Scientist: The target is a PIN domain-containing protein from Leptospira: MKYYLSKSLLEIIIQDPSDLKTIVVESIERLIKEQHLFYTGTISILPLLEKEKDPIQKEIIWSQIKRLCLEILDFKAENLSLAQKLSLEFGNIEWVWNEISIAIQKDLDGFITVDKNLPDQKMIKILLAQKINFNGIT

The starting nanobody is: QVQLQESGGGLVQPGGSLRLSCAASGFTLSDYNMSWVRQAPGEGREWVSSISWSNGKTYYADSVKGRFTIARDNVKNTLYLLMDSLKSDDTAVYYCARSDSFLLSRSWGQGTQVTVSS

The predicted pose of the binder on its target:
Amino acid sequence: MKYYLSKSLLEIIIQDPSDLKTIVVESIERLIKEQHLFYTGTISILPLLEKEKDPIQKEIIWSQIKRLCLEILDFKAENLSLAQKLSLEFGNIEWVWNEISIAIQKDLDGFITVDKNLPDQKMIKILLAQKINFNGIT
Amino acid sequence: QVQLQESGGGLVQPGGSLRLSCAASGFTLSDYNMSWVRQAPGEGREWVSSISWSNGKTYYADSVKGRFTIARDNVKNTLYLLMDSLKSDDTAVYYCARSDSFLLSRSWGQGTQVTVSS
Repeated sequence: MKYYLSKSLLEIIIQDPSDLKTIVVESIERLIKEQHLFYTGTISILPLLEKEKDPIQKEIIWSQIKRLCLEILDFKAENLSLAQKLSLEFGNIEWVWNEISIAIQKDLDGFITVDKNLPDQKMIKILLAQKINFNGIT
Repeated sequence: QVQLQESGGGLVQPGGSLRLSCAASGFTLSDYNMSWVRQAPGEGREWVSSISWSNGKTYYADSVKGRFTIARDNVKNTLYLLMDSLKSDDTAVYYCARSDSFLLSRSWGQGTQVTVSS
């Protein structure tokens, strides 16, 4: 299976230890063990790198995400066009529609997030990382 | 077992100096990127300084550049923060951190309080 790792998910992974991070990391490690493939987008990573002020930690974040993901996808004009259509139909959650549009247009199998409030747009499966431990992937 | 223990904090007057220490056990300090991070009351954590394991290059936040020095002693397996020209804005709990390799985990110490007050 091919999954897009959302900005919200990646934010939790790079944060200090917490109960949520423990759950998310366990879900991601299970997916790696089951040989699933991960993708993300430059639009998902850029805000995370800009927020990090430590140059060493910034390079570590970038390197780790590159190692975790098979590919880091460009943000293209057709992605923005689909994101605007989704925003009009399902309400304005601006940033995440850009990410979901990349995942849809790459024909990925799912979009992994920690955001419980994403509408079902019916074009790609939304997976909550905090619920993958049971059977949320298959 | 990985442990980091900070010490050397205290009460100091503006313009004063302190040396913070971070004793590392359970790993070789020079094999890891190490940093100092601080947290003032009611605020988020703020990066202060880092040292690269591979080439020893040092980095500083703009707020401390020219006043603080990060150093390591590989014989004592200890990280230092030499703080000069201290200001009231430097009042915080100072933490030593080790960058772990998997999923960007970090190992933290318990912190040491630095208070800059007249």

Which site are we looking at?

Colleague: A mostly helical target surface, where I13, I14, I56, I60 and I61 lie among polar and charged residues, including D16, K21, D54, Q57, Q64 and R67. Numbering is sequential along each chain, with no antibody scheme. The structures and binding effects are all computed rather than measured, and may be mistaken.

Scientist: Does L103V, in CDR3, make a better or a worse binder?

Colleague: Neither; predicted binding stays comparable. The nanobody finds no reliable placement with either leucine or the shorter valine, so there are no contacts to interpret. The starting design remains the reference.

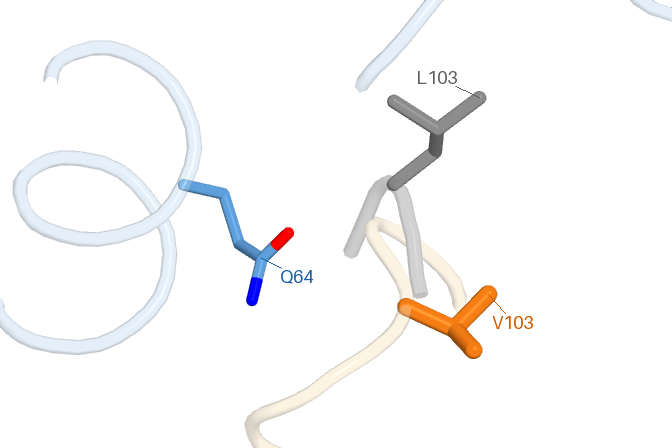
L103V near target Q64, with the old binder laid onto the new pose, the old side chain gray, the new one orange and target residues blue. Here and below, any dashes link polar atoms that lie close in one sampled model; only those that persist from model to model count as bonds in the text.

Scientist: Would L104V, next door, disrupt binding?

Colleague: No, it is predicted to enhance binding. The nanobody now takes a defined position, with its V104 against target I14, I60, I61 and Q64. A compact, branched side chain may fit this largely hydrophobic patch better than leucine. This mutant becomes the reference.

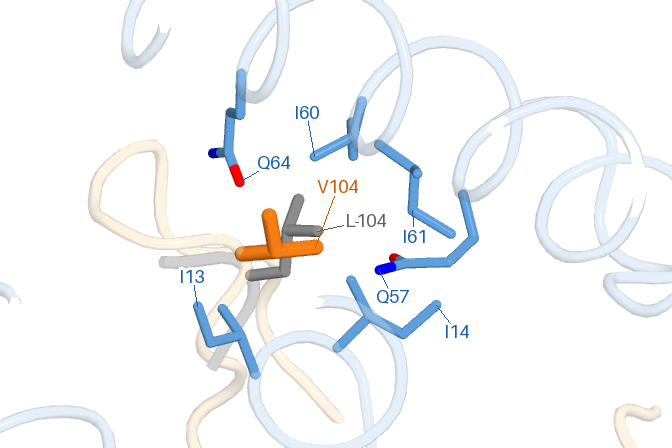
L104V with target I13, I14, Q57, I60, I61 and Q64.

Scientist: Do S99M and S105Q, both in CDR3, compromise recognition?

Colleague: No, modelled recognition is about the same. Binder position 99 trades a hydrogen bond to target Q57 for packing against I56 and I60, while 105 still only grazes target K21. Binder R106 also loses its packing against Q57. Gains and losses may cancel, and neither substitution is kept.

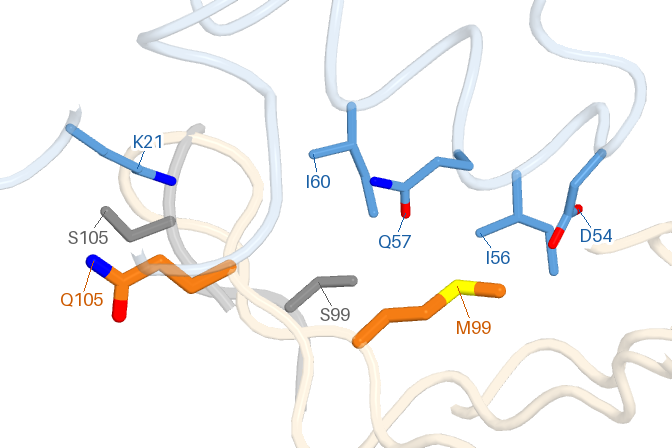
S99M and S105Q with target K21, D54, I56, Q57 and I60.

Scientist: Does S50T in CDR2, together with S99T, damage the interface?

Colleague: Yes, predicted binding suffers badly. In the reference, binder S50 hydrogen-bonds to target D54 and rests against I56, while binder S99 bonds to Q57. The mutant has no dependable placement. Threonine retains the hydroxyl, so its extra methyl may cause crowding, though I can't say at which position.

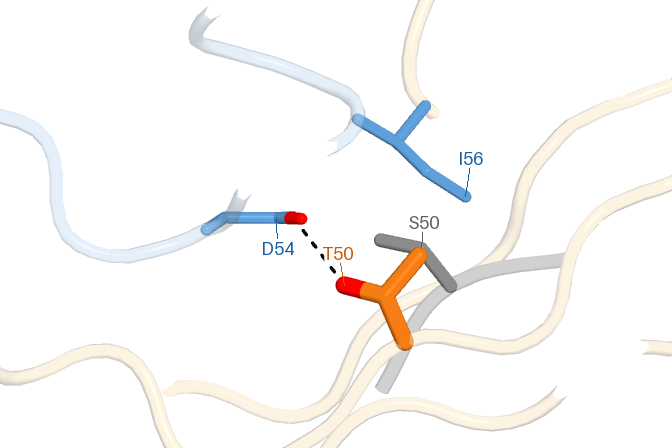
S50T with target D54 and I56.

Scientist: Is the binder better or worse with N33M in CDR1?

Colleague: Far worse, by prediction. Binder N33 lies against target I56, and with methionine no convincing complex forms. A hydrophobic residue sounds suitable beside isoleucine, but this longer one may not fit. Asparagine stays.

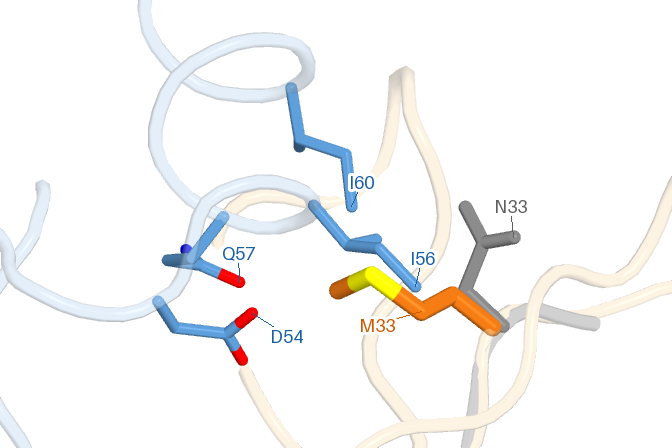
N33M with target D54, I56, Q57 and I60, the mutant laid onto the earlier design's pose.

Scientist: Would S50L and Y59V, in CDR2, disrupt binding?

Colleague: Yes, severe disruption is expected, and the placement becomes uncertain. Leucine cannot make serine's hydrogen bond to target D54, and valine probably lacks the reach of tyrosine's ring, which covers target P55 and I56. Either loss could matter, and both substitutions are dropped.

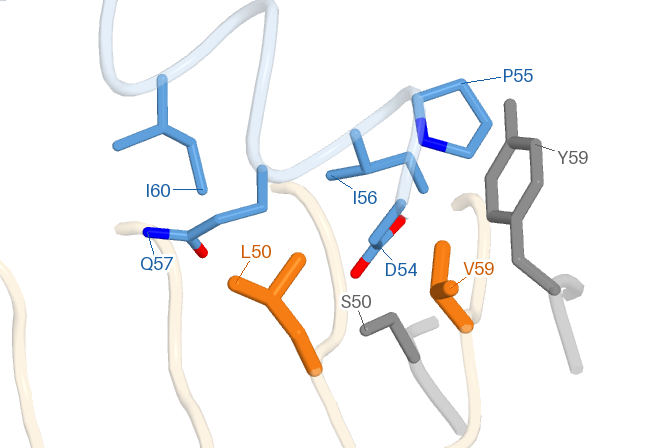
S50L and Y59V with target D54, P55, I56, Q57 and I60.

Scientist: Do L29F in CDR1 and W53A in CDR2 compromise recognition?

Colleague: No, predicted recognition improves. Neither position touches the target consistently, before or after. Elsewhere, binder F102 gains packing against target I13, Q64 and I65, while binder S99 and S101 lose hydrogen bonds to Q57 and Q64, and binder V104 leaves I14. The effect seems indirect, and the contacts don't clearly explain it. Both substitutions enter the reference.

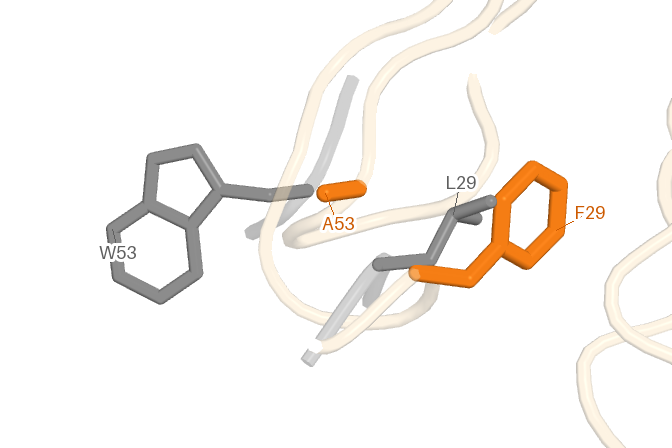
L29F and W53A, with no target residue close enough to draw.

Scientist: Do S99H and F102R, in CDR3, damage the interface?

Colleague: No, binding is expected to benefit. Where serine only brushes the target, histidine hydrogen-bonds to D54 and Q57 and presses against I56, Q57 and I60. Arginine gives up phenylalanine's packing against target I13, I14, I61, Q64 and I65 and its backbone bond to K21, merely skimming Q64. Binder L103 leaves target I13, but binder S101 meets I60, and binder V104 regains I14 and adds a backbone bond to Q57. Histidine's polar ring plausibly suits this mixed surface, though the pair shares the credit. Both carry forward.

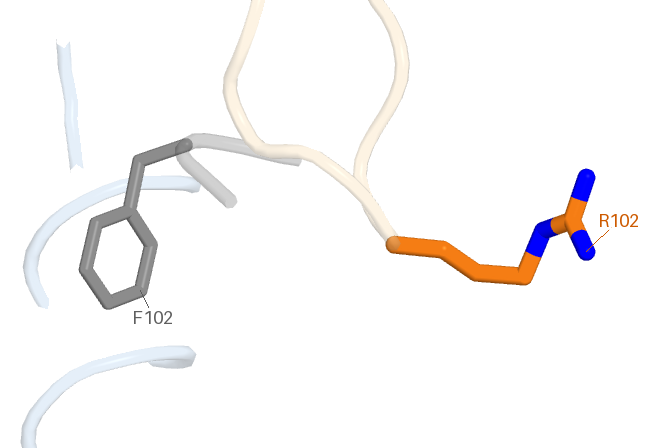
F102R, with the old binder laid onto the new pose and no target residue close enough to draw.

Scientist: Do S54D in the binder's CDR2 and S105D in CDR3 make it better or worse?

Colleague: Better, as modelled. Binder position 105 exchanges packing against target P17 for a salt bridge with K21, while binder position 54 has no lasting contact either way. The charge pair is a plausible cause, though not isolated. Meanwhile binder R102 approaches the similarly positive target R67, binder S101 leaves I60, and binder W108 loses a hydrogen bond to D16. Both aspartates join the reference.

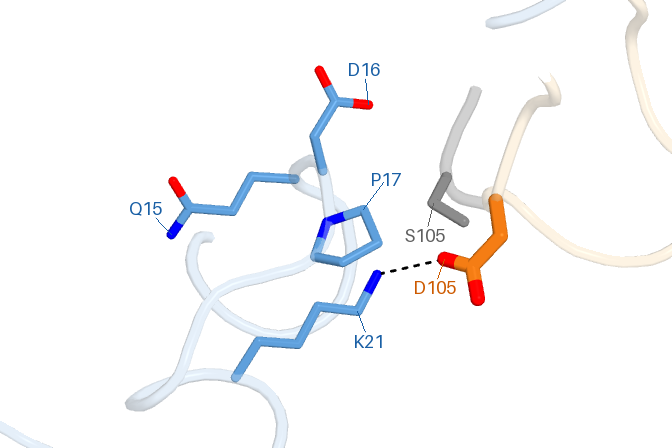
S105D with target Q15, D16, P17 and K21.

Scientist: Would H99A disrupt binding?

Colleague: Yes, predicted binding falls sharply. Alanine's methyl cannot hydrogen-bond to target D54 and Q57 or fill the space beside I56 and I60, and no settled complex emerges. This single substitution suggests that histidine is an anchor, and it stays.

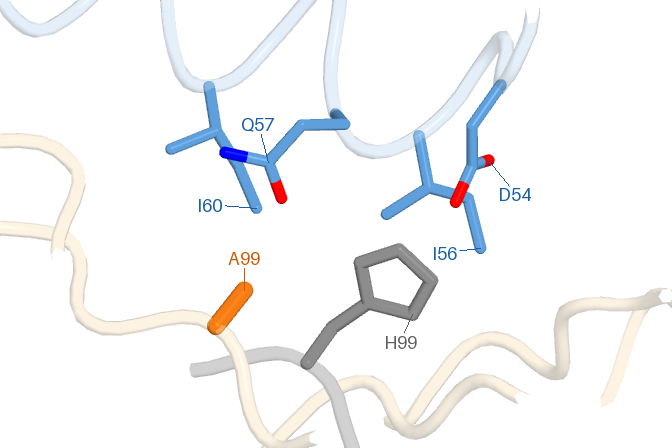
H99A with target D54, I56, Q57 and I60.

Scientist: Does V104L compromise recognition?

Colleague: Yes, modelled recognition is heavily compromised. Valine nestles among target I14, I60, I61 and Q64, with backbone hydrogen bonds to Q57 and Q64. Leucine instead lies against target V25, its backbone bonding to K21. Binder S101 gains a backbone bond to Q64 and binder R102 moves away from R67, without compensating. Leucine again seems too large for valine's niche, so valine stays.

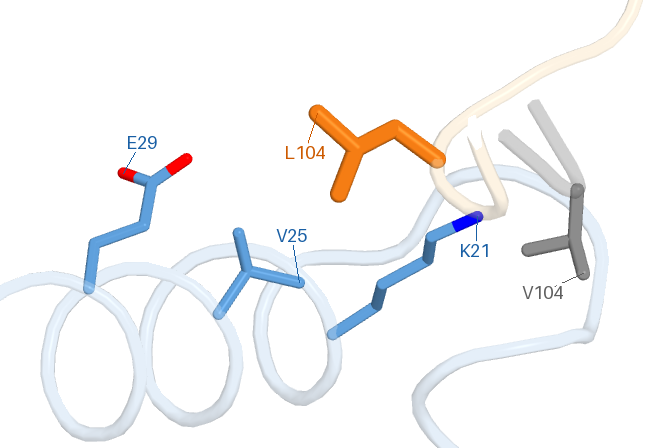
V104L with target K21, V25 and E29, the old binder laid onto the new pose.

Scientist: Does R102K damage the interface?

Colleague: No, binding is expected to hold. Lysine keeps the backbone hydrogen bond to target R67, but loses both arginine's packing there and the close approach of like charges. Those effects may offset each other. The reference keeps arginine.

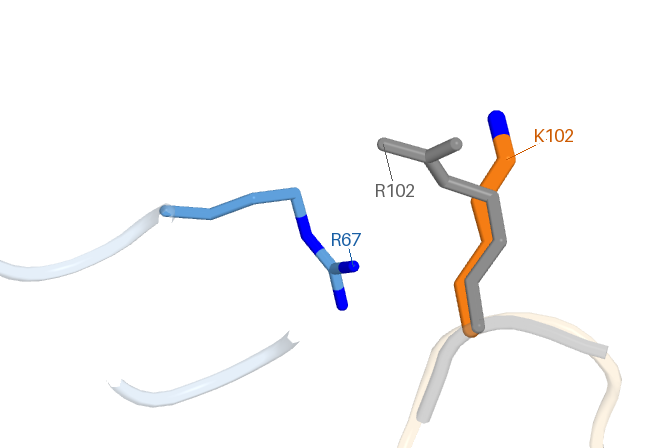
R102K with target R67.

Scientist: Does H99A combined with R102P give a better or a worse binder?

Colleague: A far worse one, by prediction. The nanobody shifts, and alanine scarcely reaches target Q57 and I60. Proline rests against target I14 and Q64 instead of R67, and binder L103 gains I13, but binder V104 loses I14, I60 and its backbone bond to Q57. H99A alone is already very costly, so proline's own effect is unclear. Neither is kept.

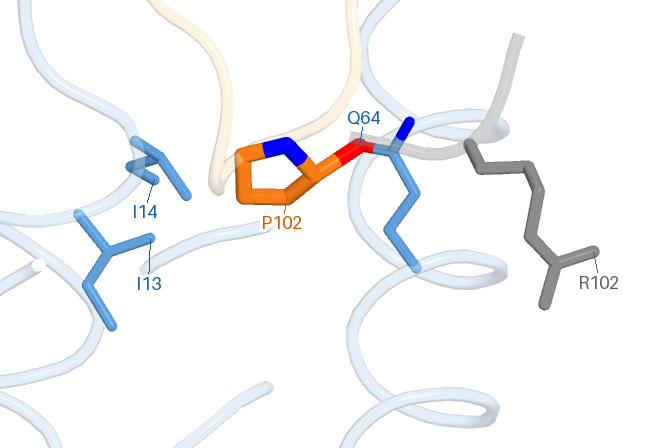
R102P with target I13, I14 and Q64, the old binder laid onto the new pose.

Scientist: Would D105L and R106P, in CDR3, disrupt binding?

Colleague: Yes, computed binding is greatly weakened, with no trustworthy placement. The pair removes aspartate's salt bridge to target K21, plus arginine's bridge to target D16 and packing against Q57. Proline may also distort the loop. The reference is unchanged.

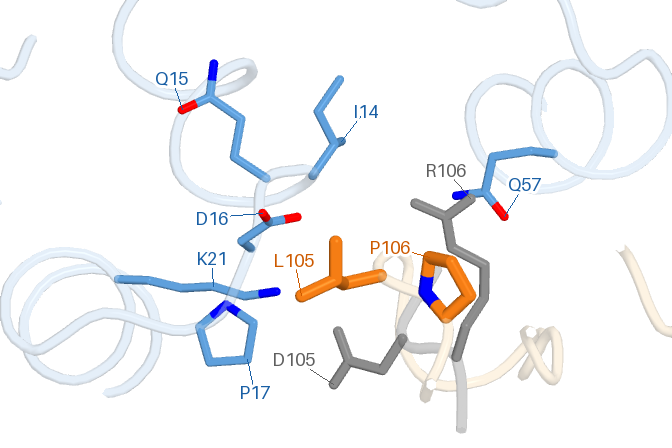
D105L and R106P with target I14, Q15, D16, P17, K21 and Q57.

Scientist: Does R106Q alone compromise recognition?

Colleague: Yes, predicted recognition deteriorates drastically, and the complex is unresolved. Glutamine is polar but shorter and neutral, so it cannot reproduce the salt bridge to target D16, which may explain the loss. Arginine stays.

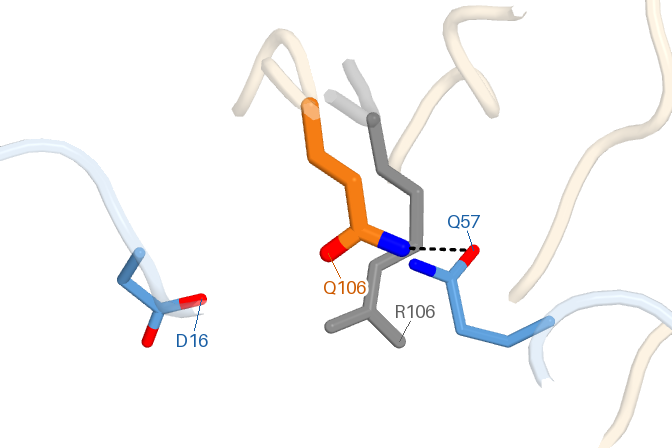
R106Q with target D16 and Q57.

Scientist: Does R106L damage the interface?

Colleague: Yes, binding is expected to suffer greatly, again without a clear placement. Leucine might mimic some of arginine's packing against target Q57, but offers D16 no charge. Together with glutamine, this suggests that positive charge, reach or both matter. Leucine is not kept.

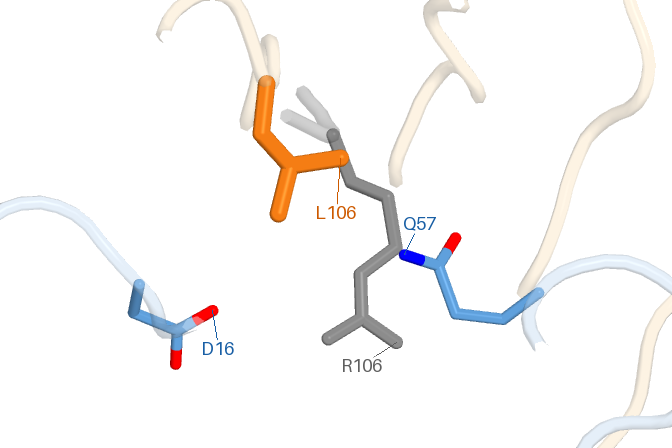
R106L with target D16 and Q57.

Scientist: Which design is best overall?

Colleague: The one carrying L29F, W53A, S54D, S99H, F102R, L104V and S105D. It is predicted to bind far better than the start, with moderate confidence in its interface: QVQLQESGGGLVQPGGSLRLSCAASGFTFSDYNMSWVRQAPGEGREWVSSISADNGKTYYADSVKGRFTIARDNVKNTLYLLMDSLKSDDTAVYYCARHDSRLVDRSWGQGTQVTVSS

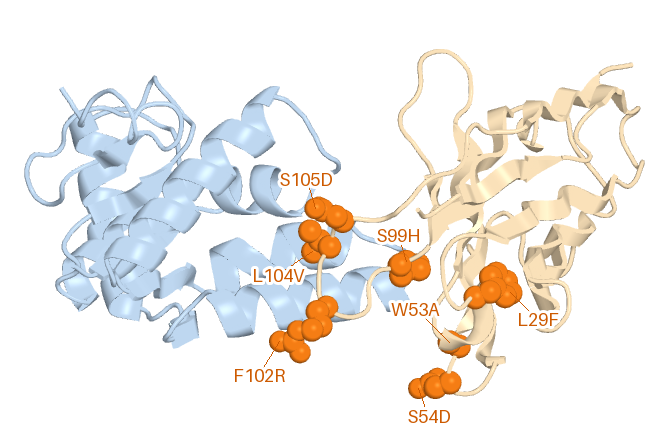
The whole final complex, target pale blue and binder pale orange, with side chains that differ from the start as orange spheres.

Scientist: What does this target want from a binder?

Colleague: The predictions favor a compact valine at binder position 104 against target I14, I60 and I61, and histidine at 99, combining packing with hydrogen bonds to target D54 and Q57. They also favor complementary charges: binder R106 facing target D16 and, less firmly established, binder D105 facing K21. Position 102 accepts arginine or lysine.

Around target D54, P55 and I56, they favor keeping the binder's small polar N33 and S50 and aromatic Y59. Binder S35 and W47 also meet D54, and binder R45 and W108 meet D16, though all are untested. They disfavor leucine at 104, methionine at 33, alanine at 99 and the neutral replacements tried at 106. Enlarging position 50 also looks risky, though that evidence comes only from paired substitutions.